Mutating a nanobody against an ankyrin repeat protein

The end of a helix poses an awkward problem for a binder. Its backbone groups lack their usual hydrogen-bond partners, yet water serves them well, and a side chain that displaces the water has to offer something as good. The site considered here, on an ankyrin repeat domain-containing protein from Paracoccaceae, combines helix ends and loops with valines, lysines and glutamates, so polar and nonpolar surfaces lie side by side. All structures and binding changes below are computed by a model, and none is measured.

The target sequence is: MNAVVDGDDARVRRLLDDGAEPDDVDKAGWCALHFAAQECSEKMVKMLVKAGANLELREKYGNTPLWRAVSNYRGGAEVISTLLEVGANPDAENKSGVSPRDMANTIANYDTAKFFENY

The starting nanobody is: QVQLQESGGGLVQPGGSLRLSCAASGFLDDDYSVRWYRQAPGEEREFVAFINGDGSRTNYADSVKGRFTISRDNGKNTLYLQMNSLKPEDTAVYFCVALSLDERPSWGQGTQVTVSS

Backbone model:
């Protein structure tokens, strides 16, 4: 998990090759894929998904990795698109009833709703 | 970009078995992991099974554990989903999707599985 936060692609690859579990969570329920999605790191997201990461793990507020990607979107589309293309649920509501699609329709700074048009 | 084609679907009675195939037209080596999804009419697409590039790691949805087995034969560029003890709730269109680090995810067109008495 720290390697994902630090953006250390080579270390993440070595840890996964050595059998590290991509779905291990911290005390707040965050898995590596939550962190990779929040940091908008397409390479890390792909590595974790290729290793079998559960796309629908929910941290303590019920947010999925796709929800975190939308919430933290800064103008790159690749993480949101990648998660949707591999089958992440655009309508997975958090504990407050807010889905990644709902977040995309709410964010004023960027038009993330367009990525959801075909899903 | 690899192209995928599912096959093996059909009509089967409850308790029966089917084996689905996902054939790739490109090179499907250990750089590709594969997931199976399914979608029933009016429902959201649901994860079914995962297999990594060399087949050493698999994961399954709780609804299919113990009944479905994912496997791959990289020499034949084909993945399989063995479905045993089928139930009416397994009725859906089944899709495979392949992911590598260097390409966009590729989806097949789907194959219909119908479990009906």

Residues are numbered sequentially along each chain, without an antibody numbering scheme. At the outset, the binder's CDR1 and CDR2 loops gather around target residues Val49 to Ala53, where a helix runs into a loop. CDR3 lies against that helix and another bearing target Glu85 and Val86, joined by framework residues Tyr37 and Trp107, while framework Glu44 reaches target Asn89. Each mutant is made from, and compared with, the best design so far, called the template. Mutations always refer to the binder.

If F50L and L101N are introduced together, the predicted verdict for binding is severe impairment. In the template, Phe50 of CDR2 rests against target Lys50, Ala51 and Gly52, and Leu101 of CDR3 against target Lys46, Met47 and Lys50. The mutant cannot be placed reliably on the target. Both mutations remove nonpolar surface, a plausible cause, but their effects cannot be separated.

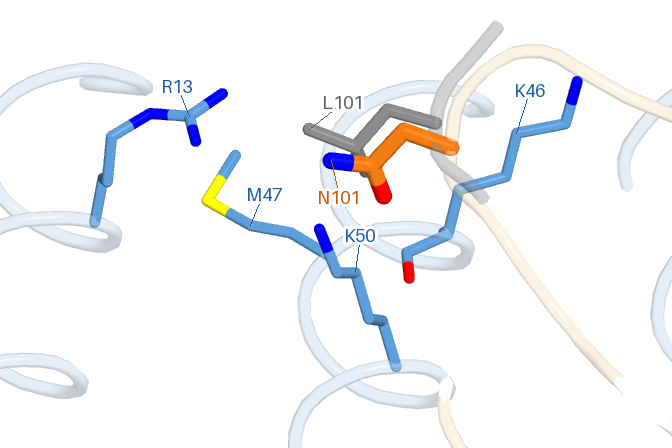
L101N is shown near target Lys46, Met47 and Lys50, with the old side chain gray, the new one orange and target residues blue. Here and below, any dashes link polar atoms that lie close in one sampled model; a bond that most other predictions lack is treated as absent in the text.

The model's output for R57W is essentially unaltered binding. Arg57 in CDR2 donates hydrogen bonds to the backbone of target Ala20 and Ala51, whereas tryptophan only grazes target Glu21 and Ala51. Those exposed bonds may be worth little more than the water they replace. The template keeps its arginine.

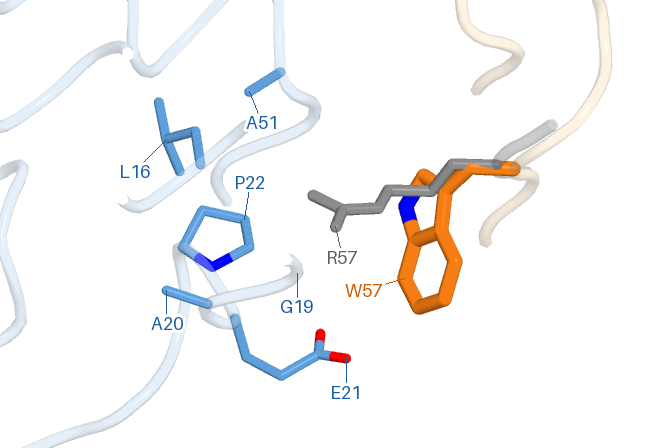
R57W is shown beside target Ala20, Glu21 and Ala51.

In predicted binding, the L99F and L101D mutant is improved. Leu99 in CDR3 touches target Val49, Lys50 and Val86, and the larger phenylalanine extends this to Lys46 and Thr82, spanning the two helices. Asp101 exchanges leucine's nonpolar contacts for a salt bridge with target Lys50 and a backbone hydrogen bond to Lys46. Either could account for the gain, which comes even though binder Ser33 and Arg57 lose their bonds to the backbone of target Lys50 and Ala51, respectively. Both mutations enter the template.

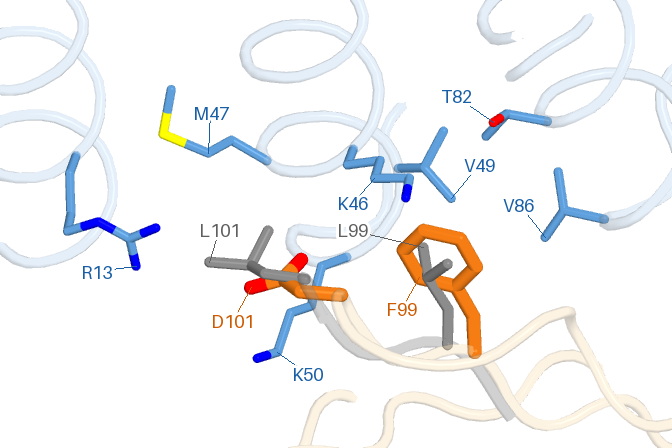
L99F and L101D are shown among target Lys46, Val49, Lys50, Thr82 and Val86.

Combining R57L with F99M is predicted to weaken binding. Arg57, now bonded to the backbone of target Leu16 and Ala20, gives way to a leucine that merely brushes Ala51. Met99 retains most of phenylalanine's neighbors but does not reach target Thr82. Since tryptophan was tolerated at 57, the loss of the rigid ring at 99 is a reasonable suspect, though neither mutation is tested alone.

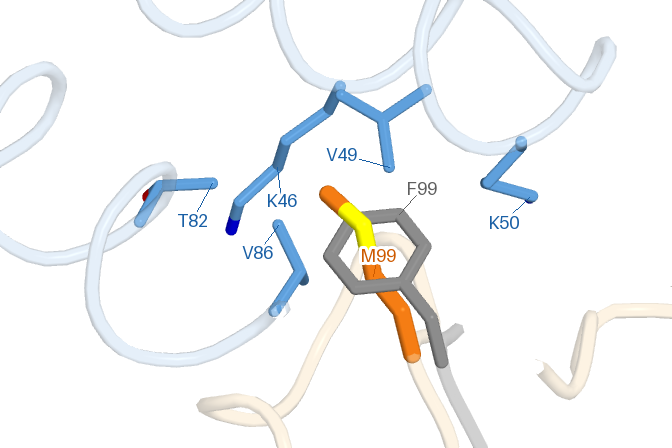
F99M is shown with target Lys46, Val49, Lys50, Thr82 and Val86.

The next mutant carries F99I and D101E, and is expected to bind about as tightly as the template. Ile99 contacts only target Val49 and Val86. The longer Glu101, however, lies along target Lys46, Met47 and Lys50 and moves its salt bridge to Arg13. Elsewhere, binder Ser33 recovers its hydrogen bond while Asp31 and Asn59 lose polar contacts. Gains and losses may cancel, and the template stays.

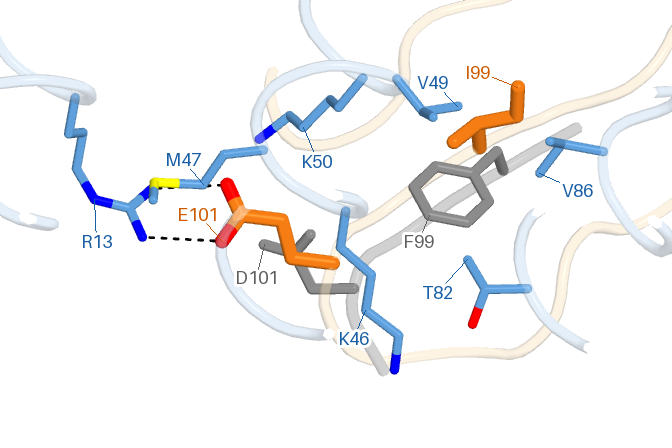
F99I and D101E are shown with target Arg13, Lys46, Val49, Lys50 and Val86.

If P105Y is introduced, the forecast is no real change in binding. Pro105 in CDR3 sits against target Glu85 and Val86, while tyrosine finds no lasting contact. Binder Val97 now meets target Val86, which may compensate. A larger side chain does not necessarily make a larger interface, and this one is not kept.

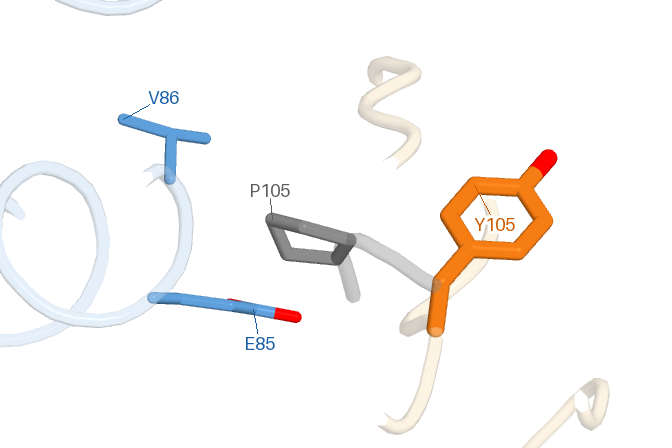
P105Y is shown beside target Glu85 and Val86.

For R35K, the model returns greatly impaired binding. Arg35 in CDR1 hydrogen-bonds to the backbone of target Val49 and Ala53 and leans against Val49 and Val86. With lysine, no dependable arrangement of the complex emerges. The charge is the same, so the likely difference is geometry: arginine's broad, flat guanidinium group can bridge separate carbonyl oxygens more readily than lysine's shorter chain and compact amine.

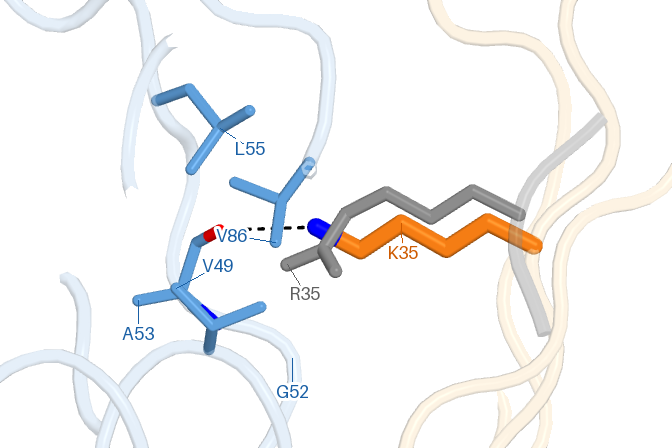
R35K is shown with target Val49, Gly52, Ala53, Leu55 and Val86.

As for modelled binding, the R35S and R57N mutant is badly impaired. Both arginines donate hydrogen bonds to the target backbone, and both replacements are polar but much shorter. The model finds no convincing way to seat this mutant. Given the lysine result, losing Arg35 could be explanation enough, which leaves the effect of Asn57 unknown.

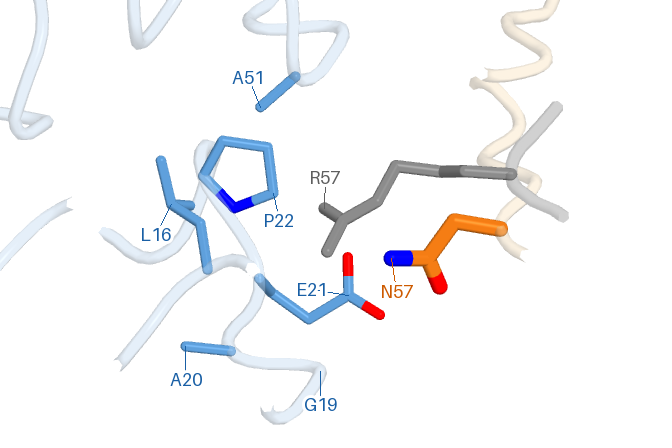
R57N is shown near target Leu16, Ala20, Glu21 and Ala51.

R104K leaves predicted binding about the same. Arg104 in CDR3 forms a salt bridge with target Glu85, and lysine stays against that residue without the bridge. Perhaps a positive charge nearby is sufficient here, with no need for exact pairing. The same substitution can thus have very different consequences at different positions. Arg104 is retained.

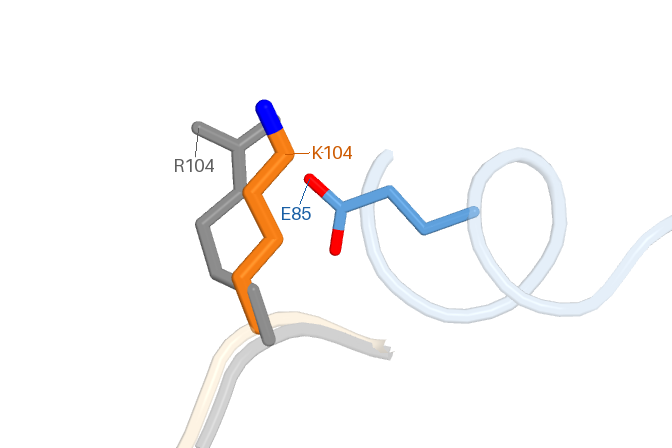
R104K is shown next to target Glu85.

With R57P and F99D under evaluation, the result is a far looser predicted binder than the template, and its position on the target is unresolved. Proline cannot donate the hydrogen bonds of Arg57 and may distort CDR2. Aspartate puts a charge where Phe99 covers target Val49 and Val86, and stripping water from a carboxylate in such surroundings is costly. Either mutation could be responsible.

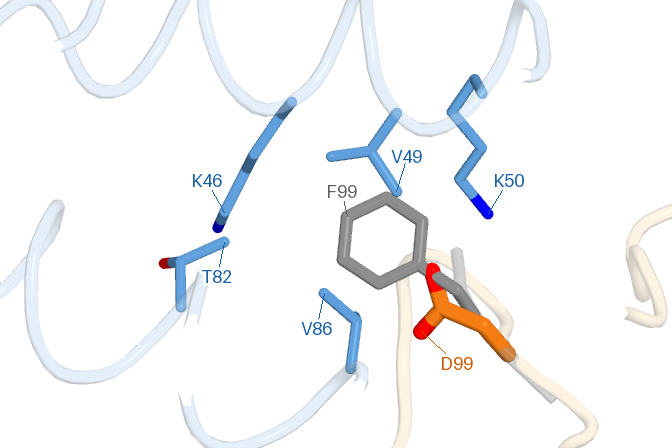
F99D is shown among target Lys46, Val49, Lys50, Thr82 and Val86.

If R57K and D101I are introduced, the computed verdict is improvement. Lys57 trades arginine's bonds to target Leu16 and Ala20 for a salt bridge with Glu21 and a hydrogen bond to the Ala51 backbone. Ile101 gives up the salt bridge with target Lys50, but keeps the backbone bond to Lys46 and nestles against both lysines, whose hydrocarbon stems make good nonpolar partners. Binder Ser33 regains its bond to the Lys50 backbone as Asp31 loses its polar contacts with that residue. The credit cannot be divided, and both mutations join the template.

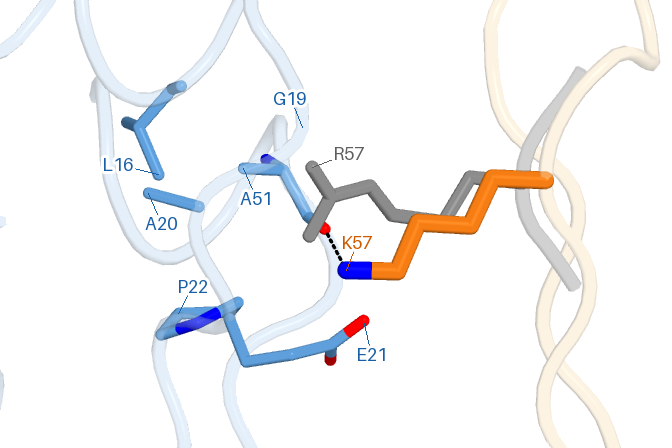
R57K is shown with target Ala20, Glu21, Pro22 and Ala51.

The prediction for D31Q with R35K is sharply impaired binding, with no trustworthy model of the complex. Asp31 in CDR1 now has only marginal contact with target Lys50, whereas Arg35 still bonds to the backbone of Val49 and Ala53. Lysine at 35 is the likelier cause, as it did similar damage alone.

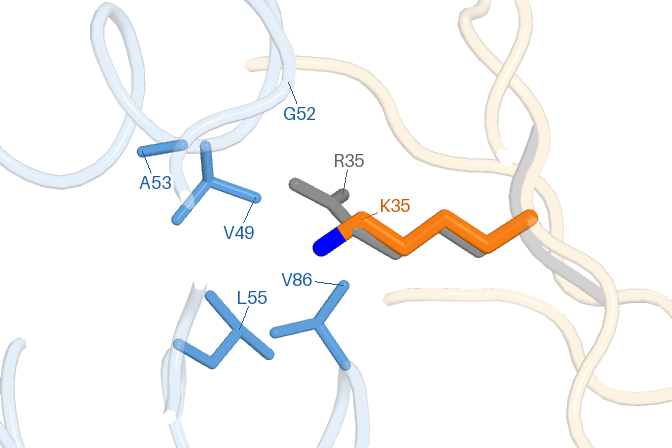
R35K is shown near target Val49, Ala53 and Val86, with the mutant laid onto the earlier design's pose.

In computed binding, the P105A mutant is improved. Alanine touches target Glu85 and Val86 just as proline does. Binder Arg104 gains closer packing with Glu85, while Trp107 loses contact with Val86. These shifts do not clearly explain the gain, although a small residue without proline's ring may let CDR3 settle more comfortably. Ala105 is carried forward.

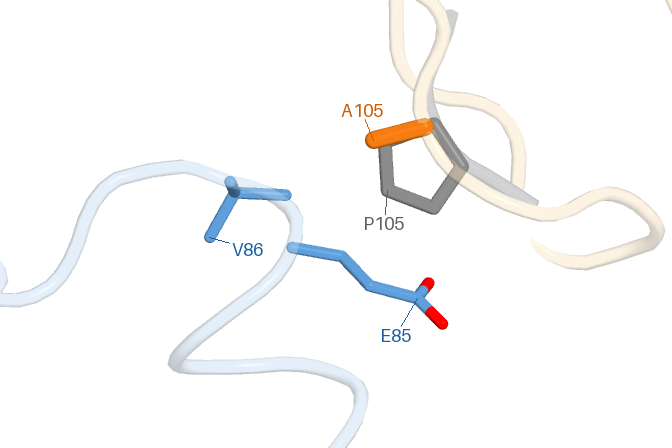
P105A is shown against target Glu85 and Val86.

R35K, made alone on this updated template, greatly weakens predicted binding. Here the complex can be inspected: Lys35 only skims target Ala53, Leu55 and Val86, and arginine's hydrogen bonds to the backbone are gone. Binder Tyr37 also loses its packing against target Val86, and Phe99 against Thr82. This suggests that Arg35 helps hold its neighbors in place as well.

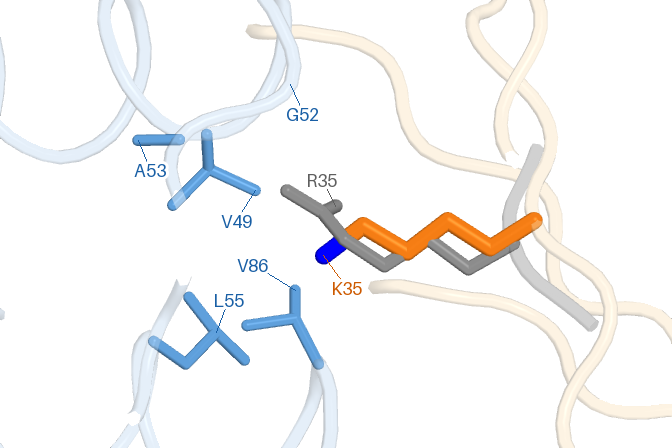
R35K is shown among target Val49, Ala53, Leu55 and Val86.

The mutant combining F50W and A105S is expected to bind more loosely than the template. Trp50 adds a hydrogen bond to the backbone of target Lys50 and still covers Ala51 and Gly52, but no longer packs against the lysine. The more polar Ser105 keeps target Glu85 and loses Val86. Binder Lys57 also parts from target Glu21. The new hydrogen bonding apparently does not repay these losses, whichever mutation matters more.

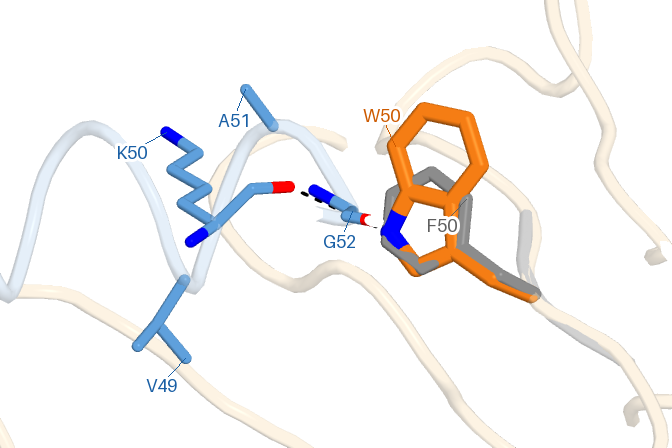
F50W is shown over target Lys50, Ala51 and Gly52.

If R35H and F50S are introduced, the model anticipates severe impairment and cannot settle on a binding orientation. Histidine is probably too short to bridge the backbone of target Val49 and Ala53, and serine lacks the flat face that Phe50 lays over Ala51 and Gly52. With Arg35 gone, little can be concluded about Ser50 itself.

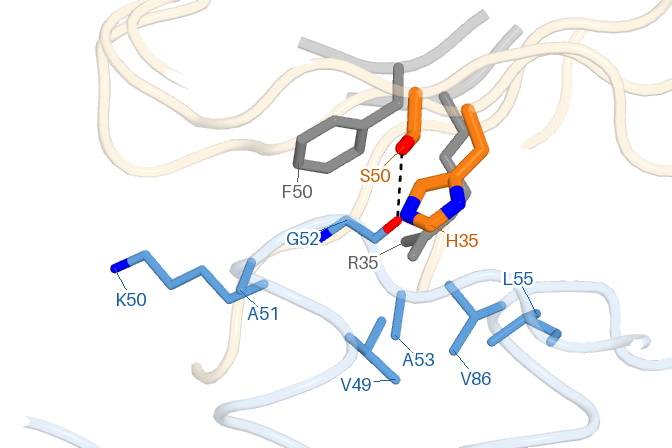
R35H and F50S are shown around target Val49, Lys50, Ala51, Gly52 and Ala53.

The model's output for R104Y is impaired binding. Tyrosine maintains contact with target Glu85 but cannot form arginine's salt bridge. Lysine also lacked the bridge and was tolerated on an earlier template, so the useful property appears to be positive charge beside this acidic residue.

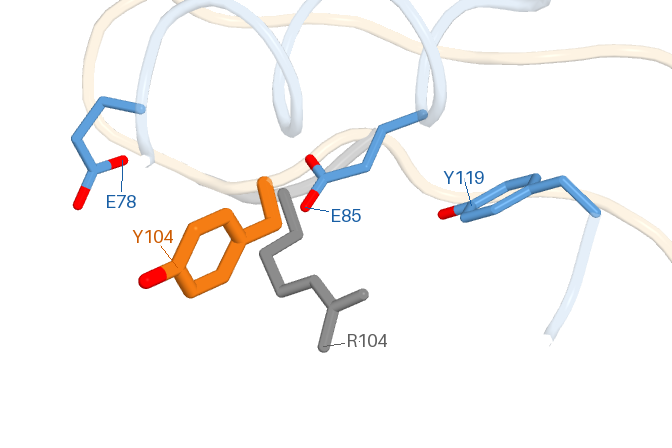
R104Y is shown with target Glu78, Glu85 and Tyr119.

In predicted binding, the S33Q mutant is heavily impaired. Ser33 in CDR1 hydrogen-bonds to the backbone of target Lys50, while glutamine only rests against that residue. Binder Ala105 loses target Val86, and a new salt bridge from Asp31 to Lys50 does not make up the difference. An earlier template managed without the serine's bond, so glutamine's bulk may be the larger problem.

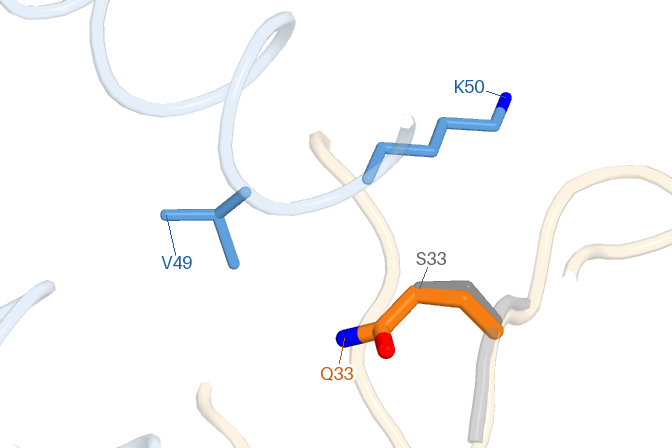
S33Q is shown beside target Val49 and Lys50.

F50I together with K57S is predicted to weaken binding greatly. Ile50 touches only target Gly52, giving up Lys50 and Ala51. Ser57 makes no sustained contact, so the links to target Glu21 and Ala51 disappear, and binder Ile101 loses its backbone bond to Lys46. Both CDR2 positions withdraw at once, and the penalty cannot be assigned to either.

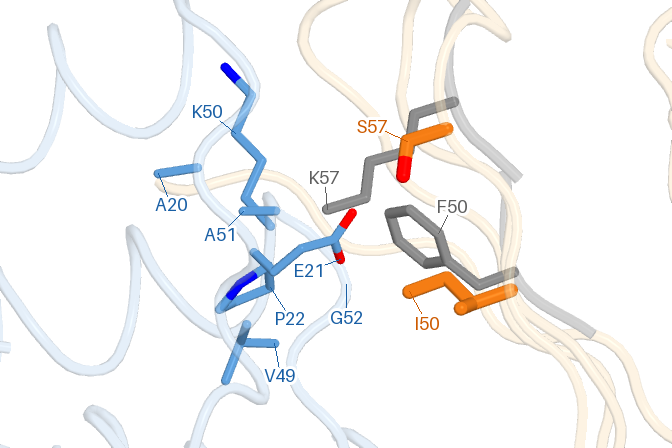
F50I and K57S are shown near target Glu21, Lys50, Ala51 and Gly52.

The best design overall carries R57K, L99F, L101I and P105A. It is predicted to bind far better than the starting nanobody, with a confidently modelled interface.

Its sequence is: QVQLQESGGGLVQPGGSLRLSCAASGFLDDDYSVRWYRQAPGEEREFVAFINGDGSKTNYADSVKGRFTISRDNGKNTLYLQMNSLKPEDTAVYFCVAFSIDERASWGQGTQVTVSS

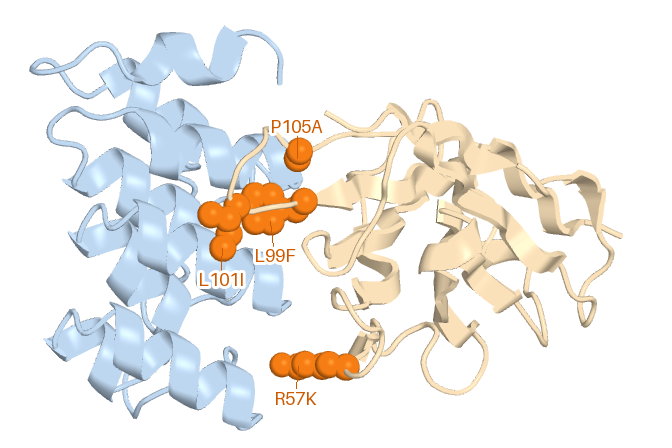
The final complex is shown with the target pale blue, the binder pale orange and side chains that differ from the start as orange spheres.

Against this target, the predictions favor well-fitted hydrogen bonds to the exposed backbone where the helix ends. The clearest requirements are binder Arg35, bridging target Val49 and Ala53, and a small residue, serine, at 33 beside target Lys50. Around them, the favored design places phenylalanine at 50 over target Ala51 and Gly52, and at 99 across Val49 and Val86, although the evidence for both comes from paired mutations. Framework Tyr37, Glu44 and Trp107 also contact the target but remain untested.

The other binder positions allow more choice. The predictions favor positive charge at 104 near target Glu85, alanine at 105 and, as a pair, lysine at 57 near Glu21 with isoleucine at 101 against the lysine stems, where acidic residues can also be accommodated. They argue against replacing Arg35, even with lysine, against a bulky residue such as glutamine at 33, and against removing the charge at 104. Less conclusively, they discourage exchanging Phe50 or putting a charge at 99.